Engineering a nanobody against a crAss001_48 related protein

A phenylalanine projects from a helix of the target, a crAss001_48 related protein from Limosilactobacillus, in a neighbourhood that mixes nonpolar side chains with aspartates.

Target sequence: MPIHETLNKFITGIKSGKYQLVASEFSDSQGSLEFNFTVDVLSRADLLERLKKEYQDLTNWCDRLVDFVLTSEFGRLSPEERDVLFNQYDAMSVYQKILRKRIEMTRKRLNEE

The starting binder, a 121-residue nanobody, could not be placed on the target with confidence.

Starting sequence: EVQLVESGGGLVQAGGSLRLSCAASGRTFGIIVMGWFRQAPGKERTFVARIDYENNKLYYADSVKGRFTISRDNAKNTVYLQMNSLKPEDTAIYYCAALQRLSIGKLAVYWGQGTQVTVSS

Predicted complex (target, then binder):
Amino acid sequence: MPIHETLNKFITGIKSGKYQLVASEFSDSQGSLEFNFTVDVLSRADLLERLKKEYQDLTNWCDRLVDFVLTSEFGRLSPEERDVLFNQYDAMSVYQKILRKRIEMTRKRLNEE
Amino acid sequence: EVQLVESGGGLVQAGGSLRLSCAASGRTFGIIVMGWFRQAPGKERTFVARIDYENNKLYYADSVKGRFTISRDNAKNTVYLQMNSLKPEDTAIYYCAALQRLSIGKLAVYWGQGTQVTVSS
């Protein structure tokens, strides 16, 4: 593989999040420049597990917010405070639906391997 | 605007069963959660059970798990609470609640008038 194609693949992987840069070294010795990069390659299985955990955590937060909205304490909040929590719940619900779809798509691609 | 009407409460002996109903009427489009709460004399209102309509997940208070079942009738905007193996500590006014999404970022909470459940020993 030509060097410029290797560099493009590396840069593209960093920008896309496929590679996570965990170390870099630069040295200048005897007229040579050395650049050493250590990256973690995020597998599709690793992505799936990260998405599942994020979805689970978000689901727990959504459940706790619904529980709170249905309490006497919520009813004692100002109208403005209640509206903010309603907006928060709605945003979290949309995010939850998106995460569910991303999990489904990632599973499907794993099955194609 | 949504109105909630509970029914099915009454007097029953310990070990008995009751089925509560909550009918939602009015502008019921956008209801995303319905549930049951109860208030014993001198106590705060506490959670009993709820159903989340989008994913059909069911939630129960620990004190009622295995004895109470929440369900819905899709055709009538009605939720039910089947209460089995009733105990004197289940005595309370049972309230229905609904959470409705009116638009993005705008929700409303509704409460019914309550129905009395009394469990005699």

All structures and binding effects here came from computation rather than measurement. Residues are numbered sequentially along each chain, not by an antibody scheme. Each trial mutated the incumbent, the best binder so far, and was compared with it.

Trial 1. M34V in CDR1 and G105R in CDR3 raised predicted affinity and produced a defined binding pose. Val34 made no lasting contact with the target, and Arg105 only grazed the target's Asn87 and Asp90. A positive charge may suit that acidic spot, but such light contacts hardly explain the gain. This variant became the incumbent.

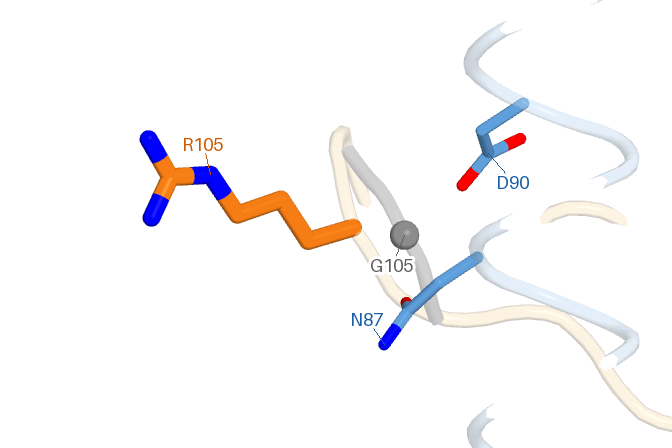
G105R beside target Asn87 and Asp90, with the old residue gray, the new one orange and target residues blue. Dashes in these pictures mark polar contacts in a single prediction; the text follows the consensus of the predictions, so the two can differ.

Trial 2. With K57Y in CDR2 and V109I in CDR3, predicted affinity was far lower. Lys57 had only brushed target Asp63, whereas Val109 had rested against target Leu70 and Phe86. The variant had no reliable placement, so the lost charge and the extra methylene group were both possible causes.

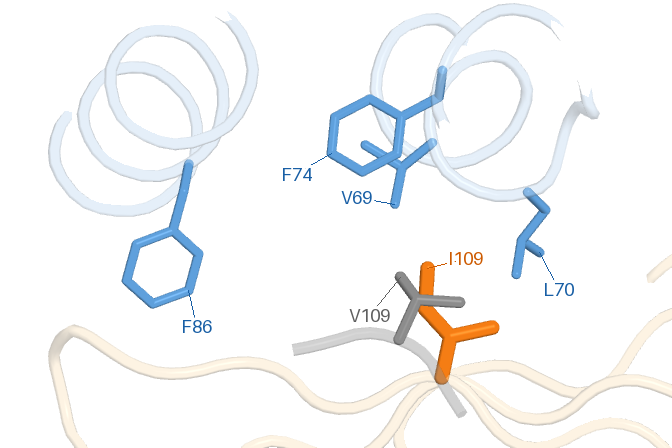
V109I with target Val69, Leu70, Phe74 and Phe86.

Trial 3. The CDR3 mutations R105Y and A108F were predicted to weaken binding greatly. Arg105 had lain at the edge of target Asn87 and Asp90, and Ala108 had just reached target Phe86. Two aromatic rings may have been too bulky here, although the uncertain pose left this unconfirmed.

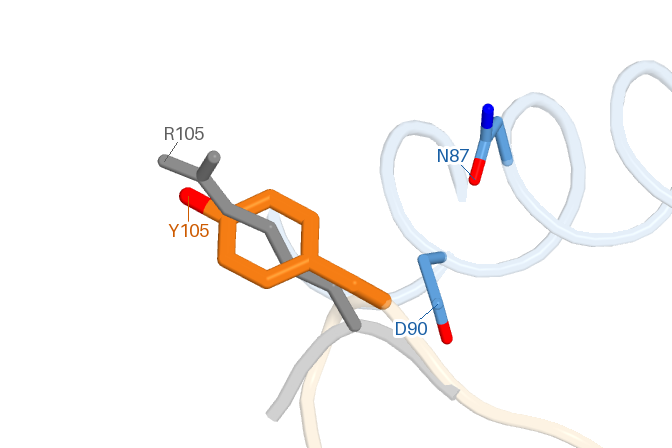
R105Y with target Asn87 and Asp90.

Trial 4. Pairing K57P with V109I gave a binder predicted to bind far more weakly, with no dependable pose. Proline removed the charge near target Asp63 and restricted the backbone, while isoleucine again replaced the valine against target Leu70 and Phe86. Suspicion fell on the repeated V109I, but both trials also removed Lys57.

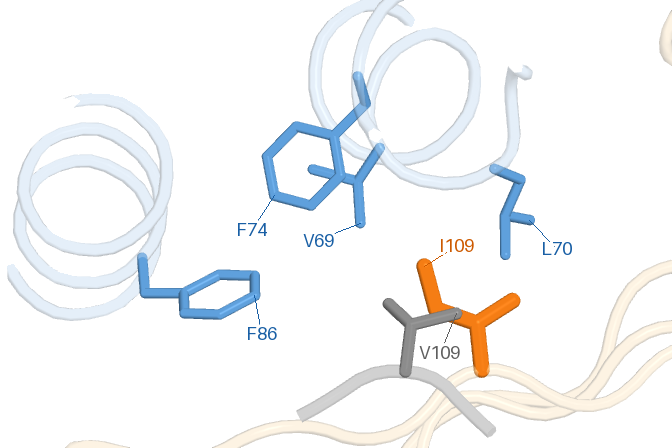
V109I among target Val69, Leu70, Phe74 and Phe86.

Trial 5. R101Y and L107F, both in CDR3, sharply lowered predicted affinity and left the pose unresolved. Arg101 had formed a salt bridge with target Asp90, which neutral tyrosine could not reproduce. Leu107 had leaned on target Phe86, and the effect of a ring in its place could not be separated from the lost charge.

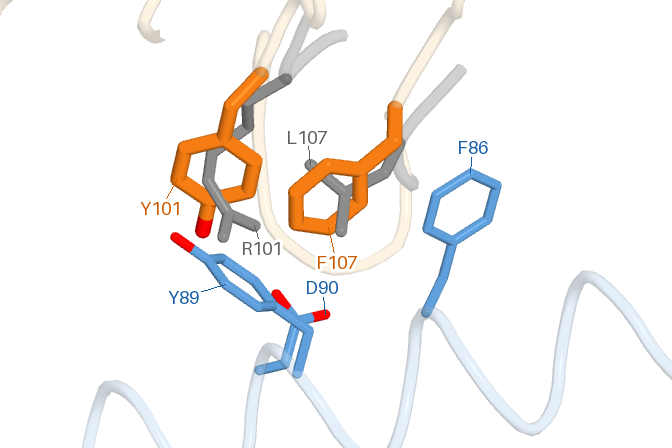
L107F and R101Y with target Phe86, Tyr89 and Asp90.

Trial 6. The variant carrying I32L in CDR1 and L107K was predicted to bind more weakly. Ile32 had only skimmed target Tyr89, so the likelier cause was putting charged lysine where Leu107 had covered the nonpolar ring of target Phe86. No trustworthy pose emerged to check this.

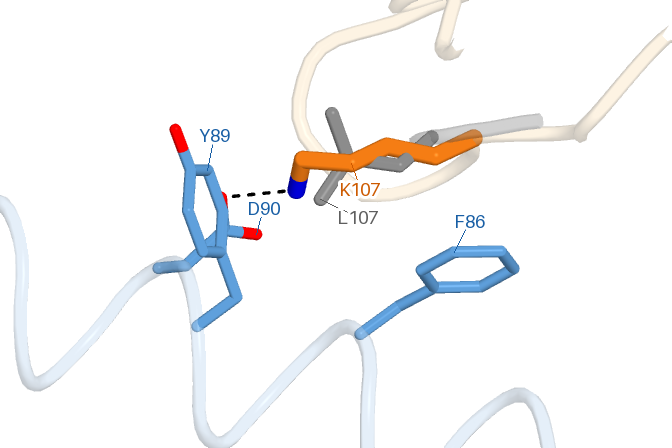
L107K with target Phe86, Tyr89 and Asp90.

Trial 7. Predicted affinity fell steeply with V33I in CDR1 and Y59Q in CDR2. Val33 had sat against target Val66, and Tyr59 had both lain against target Asp63 and hydrogen-bonded to it. Glutamine can donate a hydrogen bond but lacks the broad ring, and isoleucine needs more room than valine. Either might have unsettled the pose.

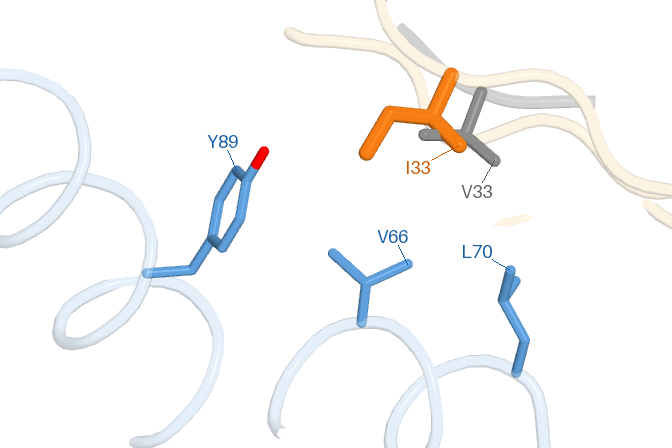
V33I with target Val66, Leu70 and Tyr89.

Trial 8. R105G and L107H together gave lower predicted affinity. The first restored the starting glycine, giving up the light contact with target Asn87 and Asp90. The second put a more polar side chain where leucine had met target Phe86. Like the starting binder, the variant could not be positioned reliably.

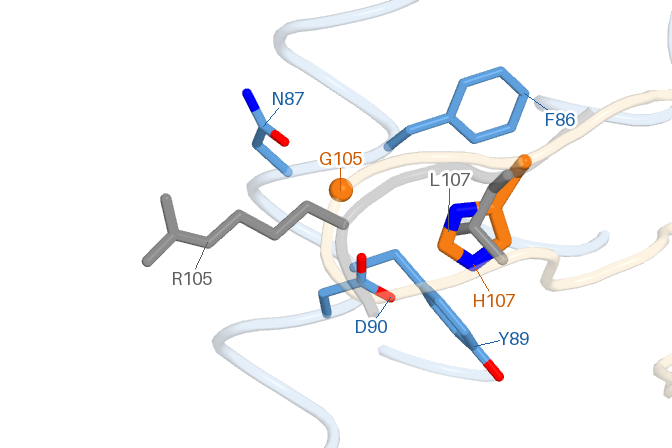
L107H and R105G with target Phe86, Asn87, Tyr89 and Asp90.

Trial 9. Combining R101N with L107K was predicted to make binding much weaker, and the pose became indeterminate. Asparagine could not keep the salt bridge to target Asp90, and lysine again displaced the leucine beside target Phe86. The drop exceeded that in trial 6, which shared L107K, suggesting that Arg101 mattered.

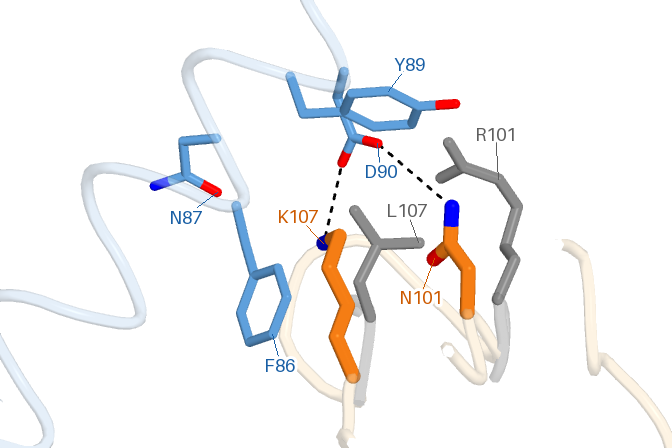
L107K and R101N with target Phe86, Asn87, Tyr89 and Asp90.

Trial 10. For L107F with V109P, predicted affinity was far below the incumbent's. Both original residues had touched target Phe86, and Val109 had also met target Leu70. Proline removes a backbone NH and may have distorted CDR3, but no credible pose was available to apportion the loss.

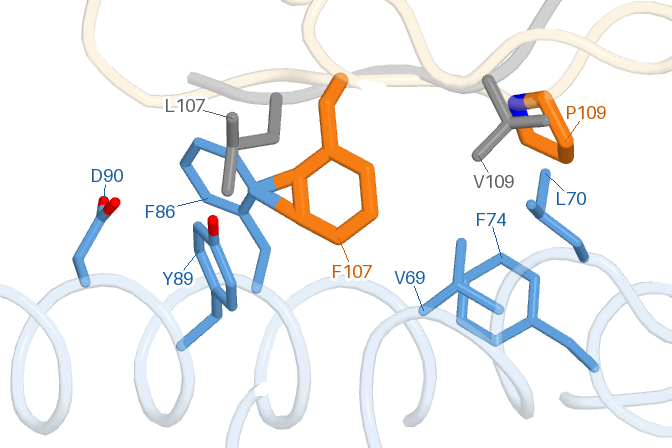
L107F and V109P with target Val69, Leu70, Phe74, Phe86, Tyr89 and Asp90.

Trial 11. R50S and Y59S in CDR2 left the binder predicted to bind far more weakly. Arg50 had formed salt bridges to target Asp63 and Asp67 while lying against target Val66, and Tyr59 had hydrogen-bonded to Asp63. Short, neutral serines probably could not reach this acidic patch, and the pose was no longer well defined.

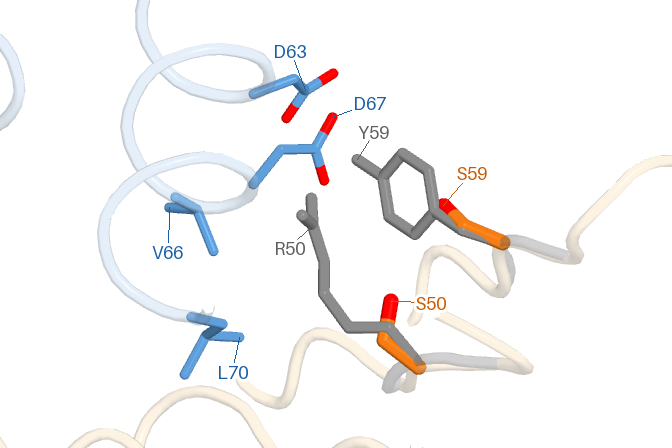
R50S and Y59S, laid onto the incumbent's pose, with target Asp63, Val66, Asp67 and Leu70.

Trial 12. With D52Y in CDR2 and L107Y, the binder was predicted to bind more tightly and became the incumbent. Asp52 had held a negative charge near target Asp63, whereas Tyr52 hydrogen-bonded to that residue and rested on target Val66. Tyr107 kept leucine's contact with target Phe86, extended across target Tyr89 and Asp90, and hydrogen-bonded to Asp90. Tyrosine plausibly suited both places by offering a ring for packing and a hydroxyl for a carboxylate. Arg105 also settled against Asp90. These gains apparently outweighed the costs: the binder's Val33 and Arg50 left Val66, Arg50 lost its bridge to Asp63, and Arg101 came near the like charge of target Lys97.

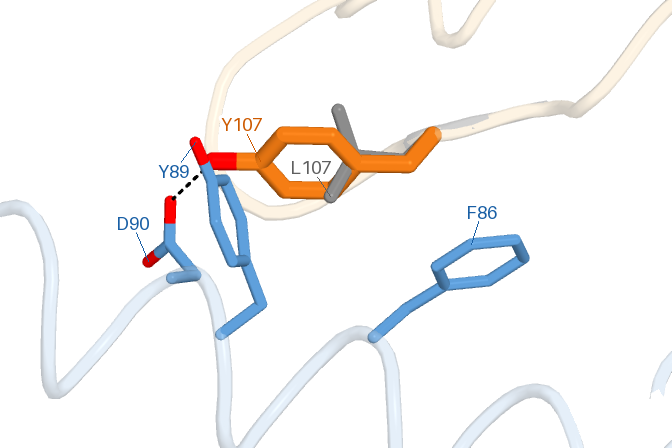
L107Y with target Phe86, Tyr89 and Asp90.

Trial 13. Predicted affinity was higher after R50K and the CDR3 mutation I104G. Arg50 had been bridging only to target Asp67, but Lys50 reached target Asp63 as well, perhaps because its compact charged tip fitted between them. Tyr52 now lay against Asp63, while Tyr59 lost its hydrogen bond there. Ile104 had made no stable contact and Gly104 only grazed target Asp90, so any benefit from it was probably indirect. Both mutations passed into the new incumbent.

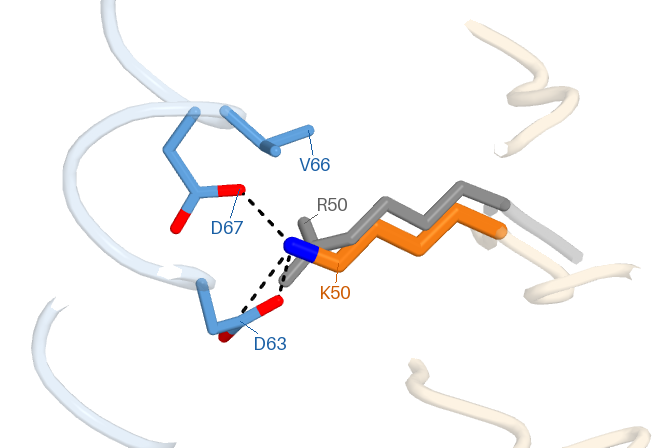
R50K with target Asp63, Val66 and Asp67.

Trial 14. A98Y and V109W in CDR3 made predicted affinity much lower. Tyr98 lost alanine's slight contact with target Leu70. Trp109 spread beyond target Phe86 to Phe74 and Arg82, while the binder's Ile32 gained target Tyr89 and its Leu99 gained Phe86. The richer contacts did not explain the loss, though the large rings may have strained the loop.

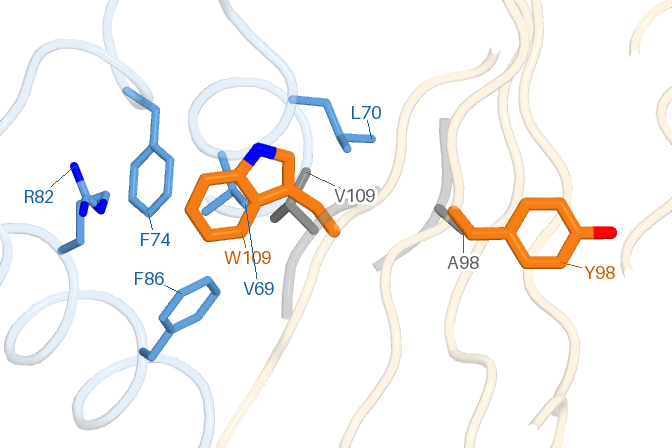
V109W and A98Y with target Val69, Leu70, Phe74, Arg82 and Phe86.

Trial 15. The binder bearing I32K and Y52L was predicted to bind far more weakly. Position 32 went from brushing target Tyr89 to placing a positive charge near target Lys97, a likely repulsion. Leu52 lost tyrosine's hydrogen bond and its packing against target Asp63 and Val66, and Lys50 lost its bridge to Asp63. Val33 returned to Val66 and Tyr59 regained its hydrogen bond, evidently without compensating.

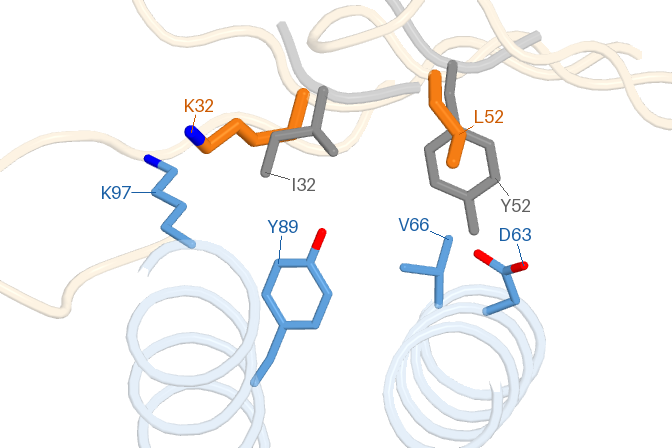
Y52L and I32K with target Asp63, Val66, Tyr89 and Lys97.

Trial 16. K50R with R105N lowered predicted affinity. Arg50 again bridged only to target Asp67, and Tyr52 no longer lay against target Asp63, although Tyr59 recovered its hydrogen bond there. Asn105 stayed against target Asp90 and added a hydrogen bond to target Asn87, but carried no charge. The pattern at position 50 reversed that of trial 13, supporting lysine without isolating its effect.

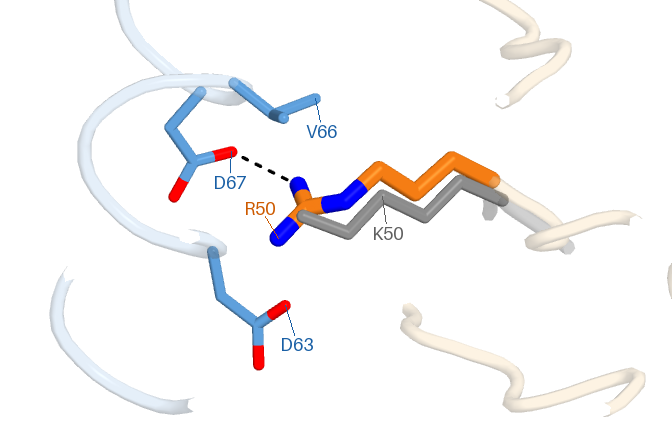
K50R with target Asp63, Val66 and Asp67.

Trial 17. K50H and A98L brought a large fall in predicted affinity. Histidine, shorter than lysine and mostly neutral, lost the salt bridges and merely skirted target Asp67 and Leu70, which probably accounted for much of the fall. Leu98 made no persistent contact where alanine had grazed Leu70. Tyr59 regained its hydrogen bond to target Asp63 and Leu99 met target Val66, but the variant was not kept.

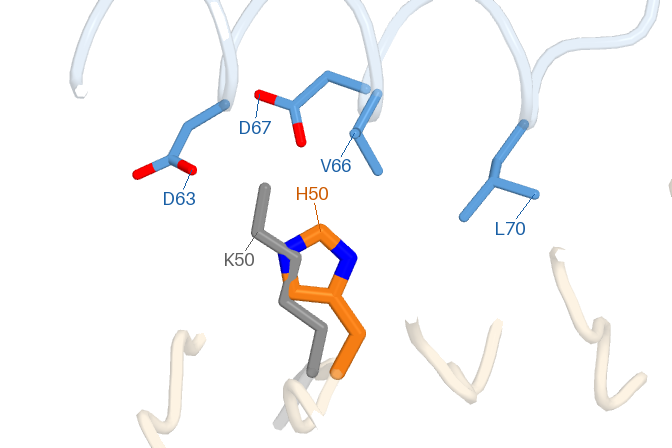
K50H with target Asp63, Val66, Asp67 and Leu70.

The best design was the incumbent from trial 13, carrying M34V, R50K, D52Y, I104G, G105R and L107Y. Its modelled interface was confident, and its predicted affinity was far higher than that of the starting binder.

Final sequence: EVQLVESGGGLVQAGGSLRLSCAASGRTFGIIVVGWFRQAPGKERTFVAKIYYENNKLYYADSVKGRFTISRDNAKNTVYLQMNSLKPEDTAIYYCAALQRLSGRKYAVYWGQGTQVTVSS

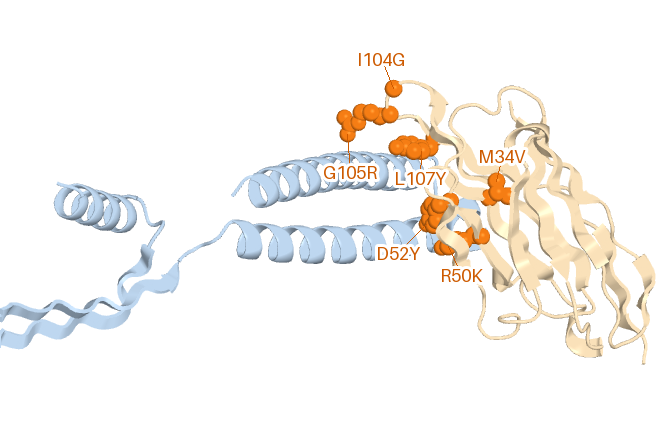
The final complex, with the target pale blue, the binder pale orange and side chains that differ from the start as orange spheres.

Because mutations came in pairs, individual preferences remain inferences. The predictions favored positive charges and tyrosines facing the target's aspartates. At target Asp63 and Asp67, that meant the binder's Lys50 bridging both, with Tyr52 and Tyr59 against Asp63. At target Asp90, it meant a salt bridge from Arg101, packing from Arg105 and a hydrogen bond from Tyr107. Between these acidic patches, nonpolar surfaces met: Tyr52 covered target Val66, Tyr107 covered target Phe86 and Tyr89, and the modest Val109 rested on Phe86. Contacts never varied also contributed to the modelled interface, with framework Phe37 and Trp111 on target Leu70, Arg45 hydrogen-bonded to target Ser72, and Glu54 paired with target Arg100.

The predictions argued against removing the positive charge at binder position 50 or 101, enlarging 98 or 109, placing lysine or histidine at 107, and introducing like charges near target Asp63 or Lys97. They favored side chains matched in size and charge to their neighbours, since extra contacts alone did not ensure higher predicted affinity.